The target was an AfsR/SARP family transcriptional regulator from Streptomyces.

Target sequence: MRFGVLGPLAVWTADGEPVPIPGAKVRALLAHLLVEPGRAVSVGRLVDELWGAALPDDPGNTLQGKVSQLRRALERAEPGGRELVVSGAGASGYLLRTGPGAVDAGRF

Starting antibody Fv, with its heavy chain (HC) and light chain (LC) each numbered sequentially: VH: EVQLQQSGAELVKAGASVKLSCPASGLSSESSQIHWVKQRPEQGLEWIGRINAYYGSTKFDPKFQGKATITADTSSNTAYLQLSSLTSEDTAVYYCARQDEFDLGYWGQGTTLTVSS VL: DIQMTQSSSSFSVSLGDRVTITCKATEDIYDYLAWYQQKPGSAPRLLISGASTLQTGVPSRFSGSGSGKDYTLSITSLQTEDVATYYCQQSYDYPRTFGGGTKLEIK

The two are predicted to dock like this:
């Protein structure tokens, strides 16, 4: 699976199929995980980046719902796609596991 | 705008097979995808399937599994739709179209297939 | 499979009318919806992508809206050249299903 961040966020399968990402918050979640691929982003930081001052009633649970939506979208695109979004223990956060050259910004 | 110049009308006997052509520029591109769409006389549009010619990957509507085969030749920049075991239900116009992002931005003029008994 | 339903197969319309065509999906499709126009004897033409993005060369009297499962195509001042059949298609999942079409007919 490949990711483009040098322009509008884009996702492709290994076979060049564009991957639909369900909704603006899920797209924003993916974009934040792509800033430093393979590095965990804490729950608190993701909540701040996605909602800022306009927090939902239960931010941690709402974030889990967006992570679940992202995992399903990646899995529908390629078998094993859900495994790219890795969770840490408790509130330690999430990371995106990518291969070498999978992100266009990492090629520079 | 990219032009998709489809092959001419076909009259074919029931039980036979036919192969329809869709010349399309840029099939050597990793992102290039060609779709096939069926339209029976005075009926709606039916999505048949698509191919990425660079990777050779295909997707089909289950209704066309076993009926339709989609292939491509990147050296000739041509996609093909083959229909087997033809019946009167296969009498239709067949469009090819190029995907632009997620949607079908460029369409061929269609090929009319008539299946005779 | 995601099914797409256009509740009206045809509308009787007058020139200058505001016309609204609806399309409903069986599942959320997250704005991965296109609208096509087809005139008799011609191939379909993409009008709107992403539920609401007007394609180049499409008159501004056309607009798309909706979210989730429910989408609409609007024509704010119907002209003679707008008399056609209109199809929605979802691109969220395979197979890439079309709606049944809505034909505009002049009264």
């Amino acid at each position: 699976m490949r990711f483009g961040v040098l322009g509008p966020l884009a996702v492709w399968t290994a076979d060049g199929e564009p991957v639909p990402i369900p909704g603006a918050k899920v797209r924003a979640l993916l974009a934040h995980l792509l800033v430093e691929p393979g590095r965990a982003v804490s729950v608190g930081r993701l909540v701040d980046e996605l909602w800022g001052a306009a927090l939902p009633d239960d931010p941690g649970n709402t974030l889990q719902g967006k992570v679940s939506q992202l995992r399903r979208a990646l899995e529908r695109a390629e078998p094993g796609g859900r495994e790219l979004v890795v969770s840490g223990a408790g509130a330690s956060g999430y990371l995106l596991r990518t291969g070498p050259g999978a992100v266009d910004a990492g090629r520079f | 705008e990219v032009q998709l110049q489809q092959s001419g009308a076909e009259l074919v006997k029931a039980g036979a097979s036919v192969k329809l052509s869709c010349p399309a520029s840029g099939l050597s591109s990793e992102s290039s995808q060609i779709h096939w769409v069926k339209q029976r006389p005075e009926q709606g549009l039916e999505w048949i399937g698509r191919i990425n010619a660079y990777y050779g990957s295909t997707k089909f509507d289950p209704k066309f599994q076993g009926k339709a085969t989609i292939t491509a030749d990147t050296s000739s920049n041509t996609a093909y739709l083959q229909l087997s075991s033809l019946t009167s239900e296969d009498t239709a116009v067949y469009y090819c179209a190029r995907q632009d992002e997620f949607d079908l931005g460029y369409w061929g003029q269609g090929t009319t297939l008539t299946v005779s008994s | 499979d995601i099914q797409m339903t256009q509740s009206s197969s045809s509308f009787s319309v007058s020139l200058g009318d505001r016309v609204t065509i609806t399309c409903k999906a069986t599942e959320d499709i997250y704005d991965y919806l296109a609208w096509y126009q087809q005139k008799p004897g011609s191939a379909p033409r993409l009008l709107i992508s992403g539920a609401s993005t007007l394609q180049t060369g499409v008159p501004s009297r056309f607009s798309g809206s909706g979210s989730g499962k429910d989408y609409t195509l609007s024509i704010t001042s119907l002209q003679t050249e707008d008399v056609a059949t209109y199809y929605c298609q979802q691109s969220y999942d395979y197979p890439r299903t079309f709606g049944g079409g809505t034909k505009l007919e002049i009264k």

Every structure and change in binding described here was predicted by computer, and none was measured at the bench.

Our first candidate made three replacements in the starting design, which served as the initial reference: LC Y32→W, Y92→P and D93→K. LC Y32 had rested against target P20 and I21, hydrogen-bonding to the I21 backbone. LC Y92 had touched target P20 and hydrogen-bonded to R76, with which LC D93 formed a salt bridge. Predicted affinity decreased sharply, and the complex could not be modelled reliably. A lysine facing an arginine may have been repulsive, but no single replacement could be blamed.

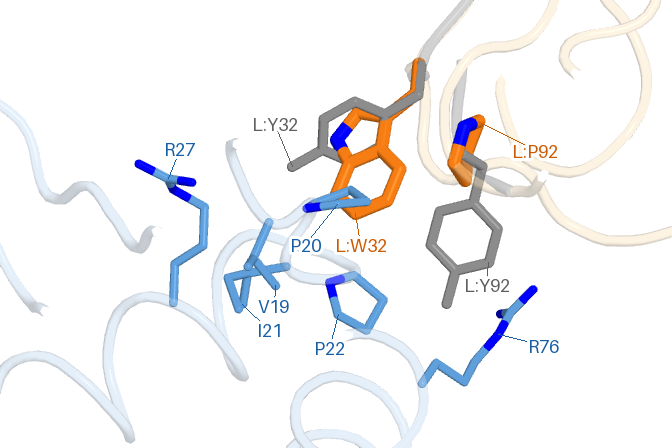
LC Y32→W and Y92→P are overlaid on the earlier pose, old side chains in gray and new in orange, with target V19 to P22, R27 and R76 in blue. These views use one predicted model apiece and draw its polar contacts as dashes; the description keeps to bonds found in a majority of the models.

On the other chain, we come to HC N52→R, S57→K and F102→L. HC N52 had hydrogen-bonded to the backbone of target D15, a residue that HC S57 only grazed, while HC F102 lay across target P18, V19 and P20. This candidate ranked far lower, with no dependable binding geometry. Adding positive charges near an aspartate evidently did not make up for whatever was lost.

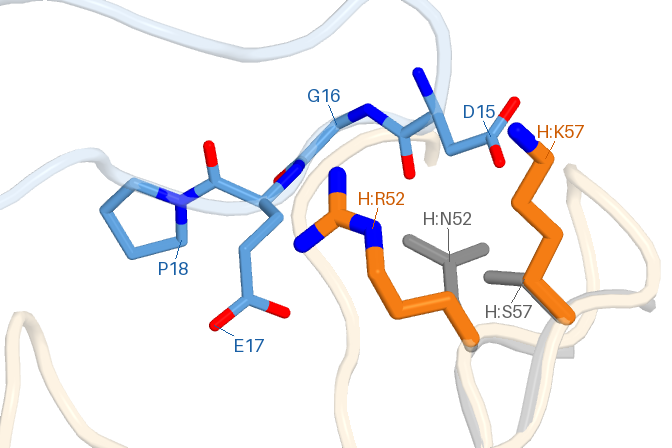
HC N52→R and S57→K are superimposed on the earlier pose beside target D15 to P18.

The next candidate combined HC S31→F, HC F102→V and LC Y94→E. The serine had brushed target G16, the phenylalanine had covered P18 to P20, and the tyrosine had hydrogen-bonded to E17. It was a much poorer predicted binder, and its placement was uncertain. Repulsion between the new glutamate and target E17 was one possible cause, and reduced cover over the prolines another.

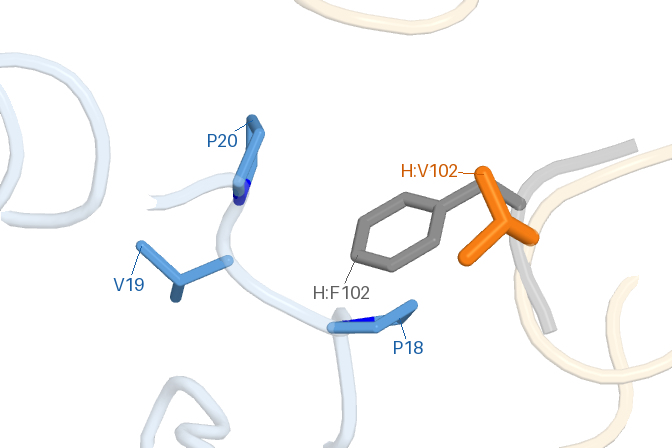
HC F102→V is laid onto the earlier pose next to target P18, V19 and P20.

LC Y92→R came alone, exchanging the tyrosine that leaned on target P20 and R76 and hydrogen-bonded to the latter. Predicted affinity was far lower. No trustworthy complex emerged, but a positive side chain would plausibly be unwelcome so close to the target's own arginine.

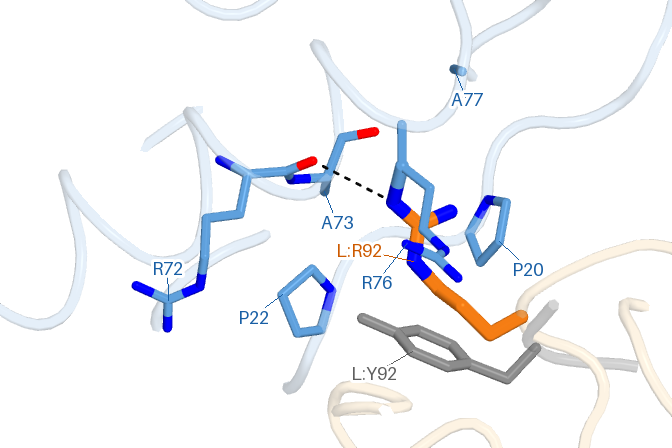
LC Y92→R is shown with target P20, P22, R72 and R76.

Then came LC Y30→T, where the ring had sat against target P22. The candidate ranked far below the reference and could not be placed with confidence. In this setting, a short, branched threonine may have been a poor substitute for the ring, though that did not establish that a ring was always required.

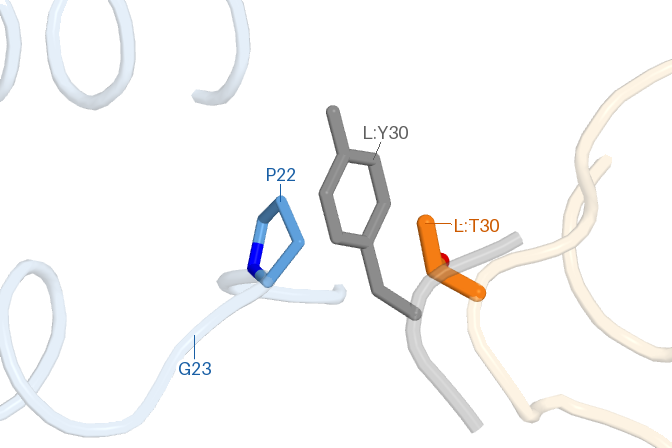
LC Y30→T appears beside target P22 and G23.

HC F102→D put an aspartate in place of the ring spanning target P18, V19 and P20. There was a large decrease in predicted affinity, and the modelled arrangement was unreliable. Proline and valine side chains are nonpolar, so they probably offered a carboxylate nothing in return for the water it would have to shed.

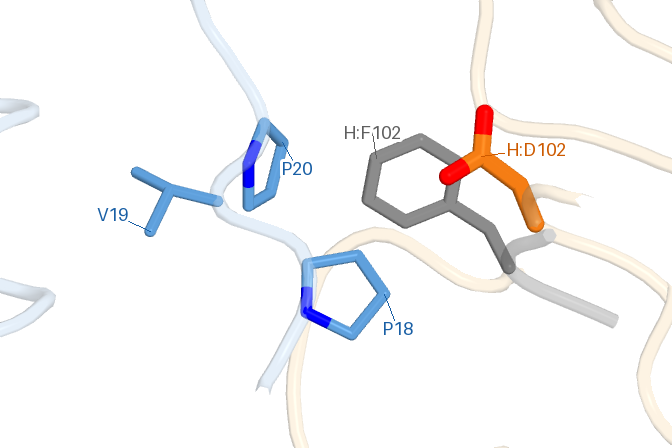
HC F102→D is drawn with target P18, V19 and P20.

HC F102→V exchanged the same ring, over the same three target residues, for a small hydrocarbon. This too was a much poorer predicted binder, without a credible complex. Being nonpolar was apparently not enough, and valine probably lacked the reach and flat face needed to cover the patch.

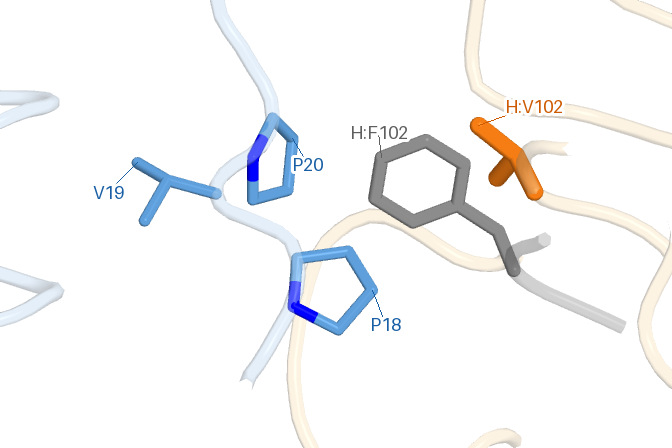
HC F102→V is seen alongside target P18, V19 and P20.

With the starting design still the reference, HC S31→F was tried by itself, at the serine that had scarcely reached target G16. Predicted affinity increased, and this candidate became the reference. The new ring nestled against target R2, W12 and G16, probably burying surface that serine had left open. Notice that this replacement had already appeared in a trio that ranked far lower, where its companions had masked its benefit.

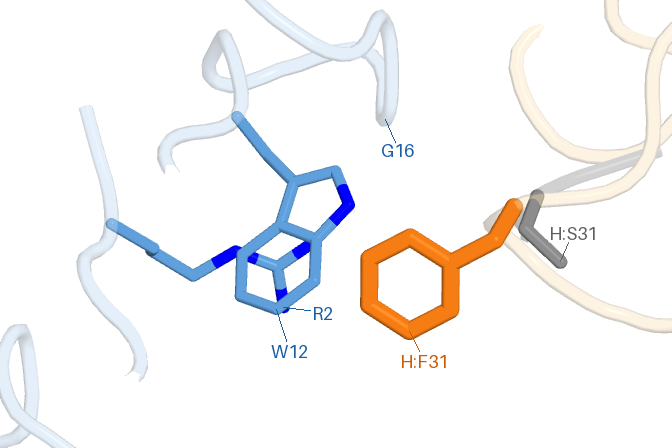
HC S31→F is shown among target R2, W12 and G16.

With HC F31 carried forward, LC Y30→F removed the hydroxyl from the ring lying on target P22. Predicted affinity was essentially unchanged, so the reference kept its tyrosine. Phenylalanine made the same contact with the proline, suggesting that the hydroxyl had contributed little.

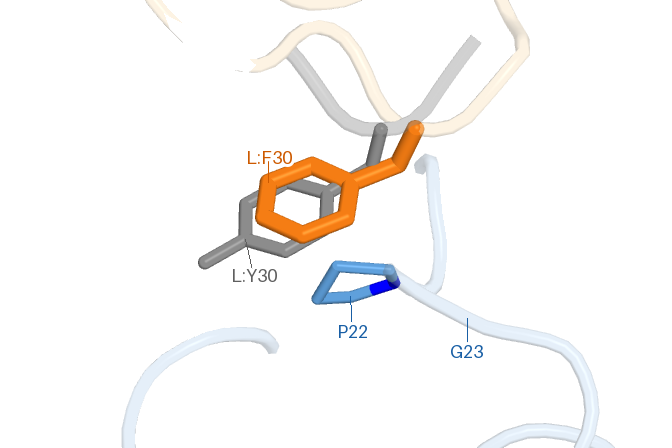
LC Y30→F is drawn next to target P22 and G23.

HC F102→H offered a different ring to target P18, V19 and P20. The candidate ranked lower. Histidine still met both prolines but lost V19. Since the complex stayed well defined, as it had not with valine or aspartate, a flat ring seemed to do part of the job, with the larger, less polar phenylalanine doing it better.

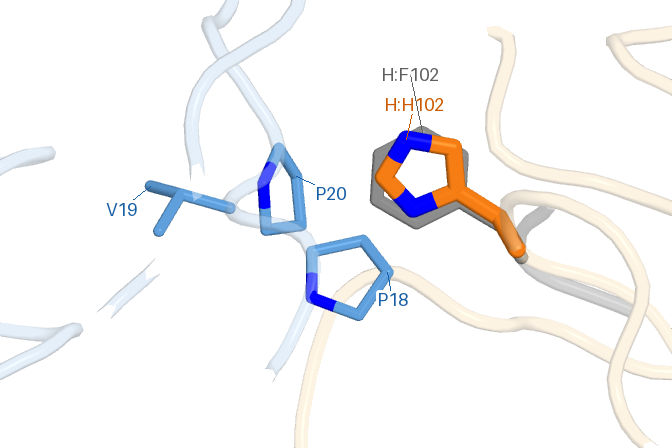
HC F102→H appears with target P18, V19 and P20.

Next were HC F31→L, HC E101→M and LC D93→Q. HC F31 had contacted target R2, W12 and G16, HC E101 had skimmed target P18, and LC D93 had paired with target R76. The result was a poorer predicted binder. Leucine kept W12 and G16 but lost R2, and methionine made only glancing contact with target A10 and P18. Glutamine found no lasting partner, and LC Y92 also stopped resting against R76. Losses at either target arginine could have accounted for the decline.

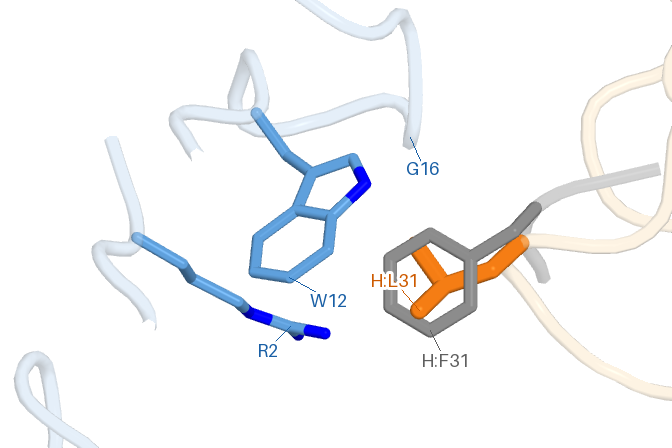
HC F31→L is pictured with target R2, W12 and G16.

Another candidate brought together HC S57→T, LC Y30→G and LC Y92→L. The serine had hardly touched target D15, and LC Y30 had lain on target P22. In this reference, LC Y92 contacted target P20, P22 and R76, with hydrogen bonding to the arginine. Predicted affinity was higher, and all three replacements passed into a new reference. Threonine pressed against D15 and hydrogen-bonded to it. Leucine kept the tyrosine's neighbours without its hydrogen bonds, and although glycine nearly let go of P22, LC Y32 now reached that proline. The firmer hold on D15 may have helped, and the shared cover of P22 may explain why losing the LC Y30 ring was tolerated here, but these effects were not separated.

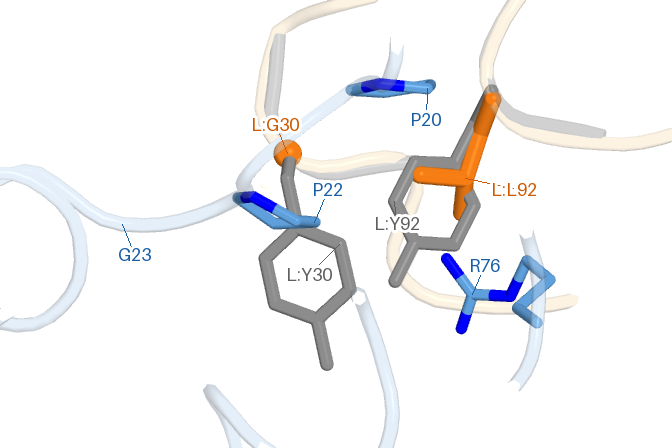
LC Y92→L and Y30→G are shown near target P20, P22, G23 and R76.

From there, we turn to HC R50→Y, LC D93→N and LC Y94→G. HC R50 had formed a salt bridge with target E17, LC Y94 had hydrogen-bonded to that same glutamate, and LC D93 had been the charge partner of target R76. This candidate ranked much lower, and no convincing complex was found. Removing two partners of E17 at once was a likely cause, although the lost charge opposite R76 could also have mattered.

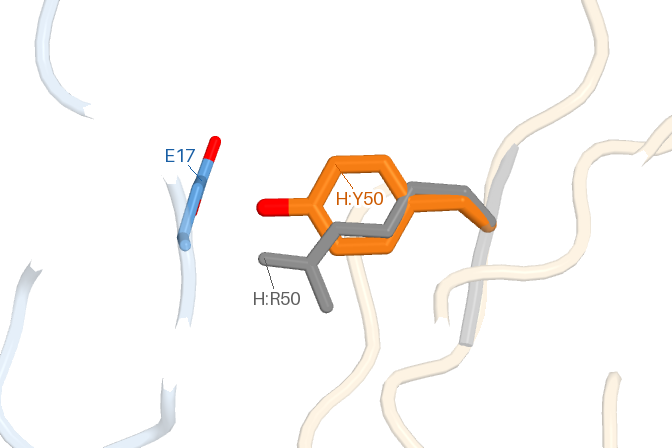
HC R50→Y is overlaid on the earlier pose beside target E17.

LC Y32→F took the hydroxyl from a tyrosine that lay along target P20, I21 and P22 and hydrogen-bonded to the I21 backbone. It ranked about level with the reference and was not adopted. The hydrogen bond disappeared while the ring's contacts remained, so the ring probably supplied most of this position's value.

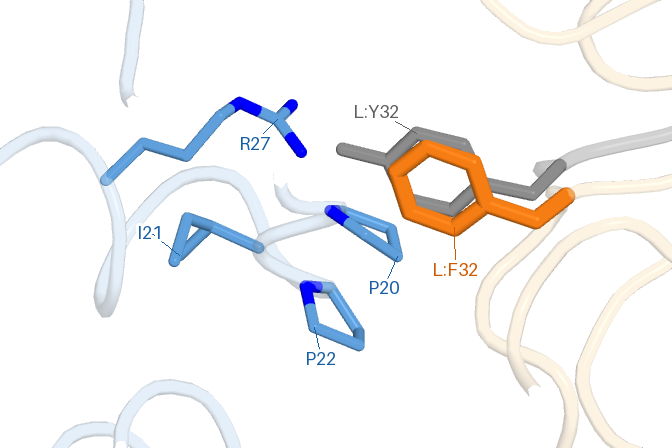
LC Y32→F is drawn with target P20, I21, P22 and R27.

HC Y55→P changed a residue that had leaned on target D15 and hydrogen-bonded to the backbone of A14. Predicted affinity decreased steeply. Proline still touched D15, but the hydrogen bond was gone, as was the salt bridge between HC E30 and target R2. That loss in a neighbouring loop suggested that proline's constrained backbone had disturbed the fit beyond its own position.

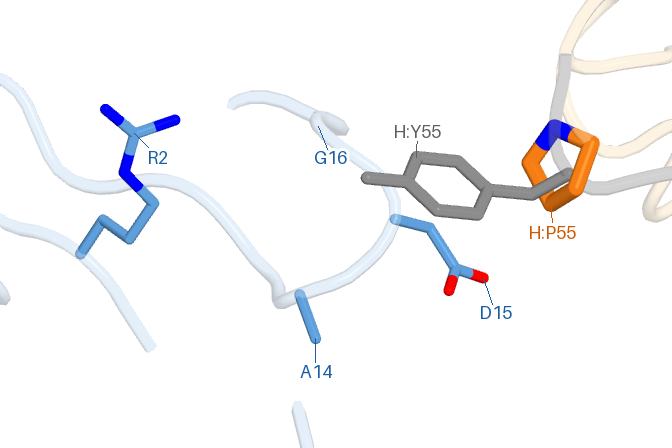
HC Y55→P appears with target R2, A14, D15 and G16.

HC Y55→N was then combined with HC F102→T and LC S91→I. The tyrosine had engaged target A14 and D15, the phenylalanine had spanned P18 to P20, and the serine had just reached P20. A far poorer predicted binder resulted, with its position on the target unresolved. Given the earlier single replacements, losing the HC F102 ring was the leading suspect, though the other two could have contributed.

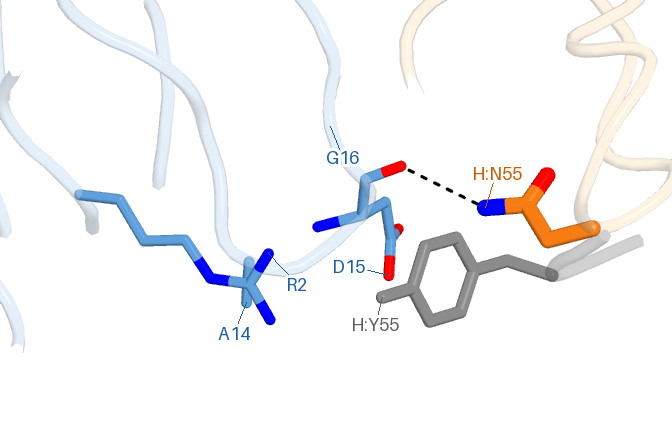
HC Y55→N is pictured beside target R2, A14, D15 and G16.

HC T57→I exchanged the threonine that sat against target D15 and hydrogen-bonded to it. Predicted affinity was much lower, and isoleucine made only faint contact with the aspartate. Both side chains branch close to the backbone, but isoleucine is larger and has no hydroxyl. This site therefore seemed to favor a compact hydrogen-bond donor, which threonine had presented more effectively than the original serine.

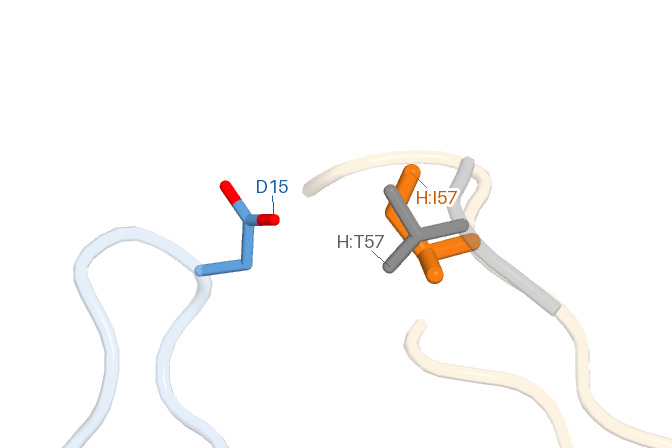
HC T57→I is shown with target D15.

HC Q33→L altered a glutamine that had hydrogen-bonded to target E17 in the starting design but, in the current reference, merely rested against it. The candidate ranked higher and became the reference. Leucine lay against E17 as well, so the contacts alone did not explain the gain. Perhaps it suited the glutamate's hydrocarbon stem, while other residues satisfied the charged tip.

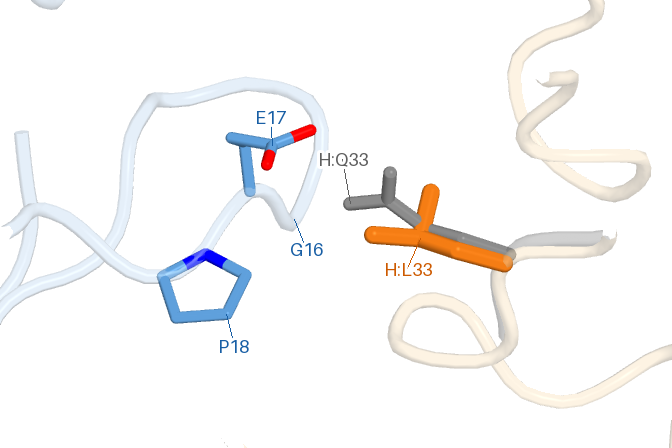
HC Q33→L is drawn alongside target G16, E17 and P18.

That candidate was the best overall. It carried HC S31→F, Q33→L and S57→T together with LC Y30→G and Y92→L, ranked far higher than the starting design, and had a confidently predicted interface.

Final sequence: VH: EVQLQQSGAELVKAGASVKLSCPASGLSSEFSLIHWVKQRPEQGLEWIGRINAYYGTTKFDPKFQGKATITADTSSNTAYLQLSSLTSEDTAVYYCARQDEFDLGYWGQGTTLTVSS VL: DIQMTQSSSSFSVSLGDRVTITCKATEDIGDYLAWYQQKPGSAPRLLISGASTLQTGVPSRFSGSGSGKDYTLSITSLQTEDVATYYCQQSLDYPRTFGGGTKLEIK

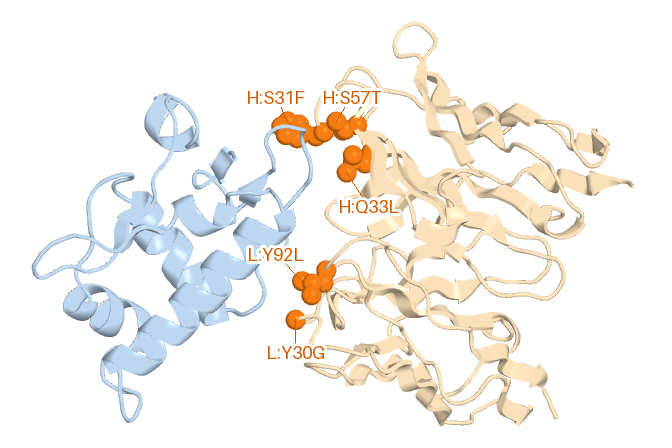
The whole final complex is shown with the target in pale blue, the binder in pale orange and the side chains that differ from the start as orange spheres.

So what did this target want from a binder? Along its nonpolar stretch from P18 to P22, the predictions favored aromatic rings: phenylalanine at HC 102, and tyrosine or phenylalanine at LC 32. Leucine at LC 92 could cover target P22 and R76, with LC D93 also against that arginine, although their salt bridge was absent from the final model. A further ring at HC 31 made use of target R2, W12 and G16, beside the salt bridge from HC E30 to R2.

Around the target's acidic residues, the predictions favored well-placed polar partners. Target D15 took hydrogen bonds from HC T57 and, through its backbone, from HC N52, with HC Y55 alongside. Target E17 was held by the positive charges of HC R50 and LC R96 and a hydrogen bond from LC Y94, with leucine preferred to glutamine at HC 33.

The predictions argued against a smaller or more polar residue at HC 102, arginine at LC 92, proline at HC 55, isoleucine at HC 57 and, on the evidence of combined replacements only, stripping target E17 of its polar partners. LC 30 called for care, since threonine alone was very costly while glycine was accepted in the company of two other replacements.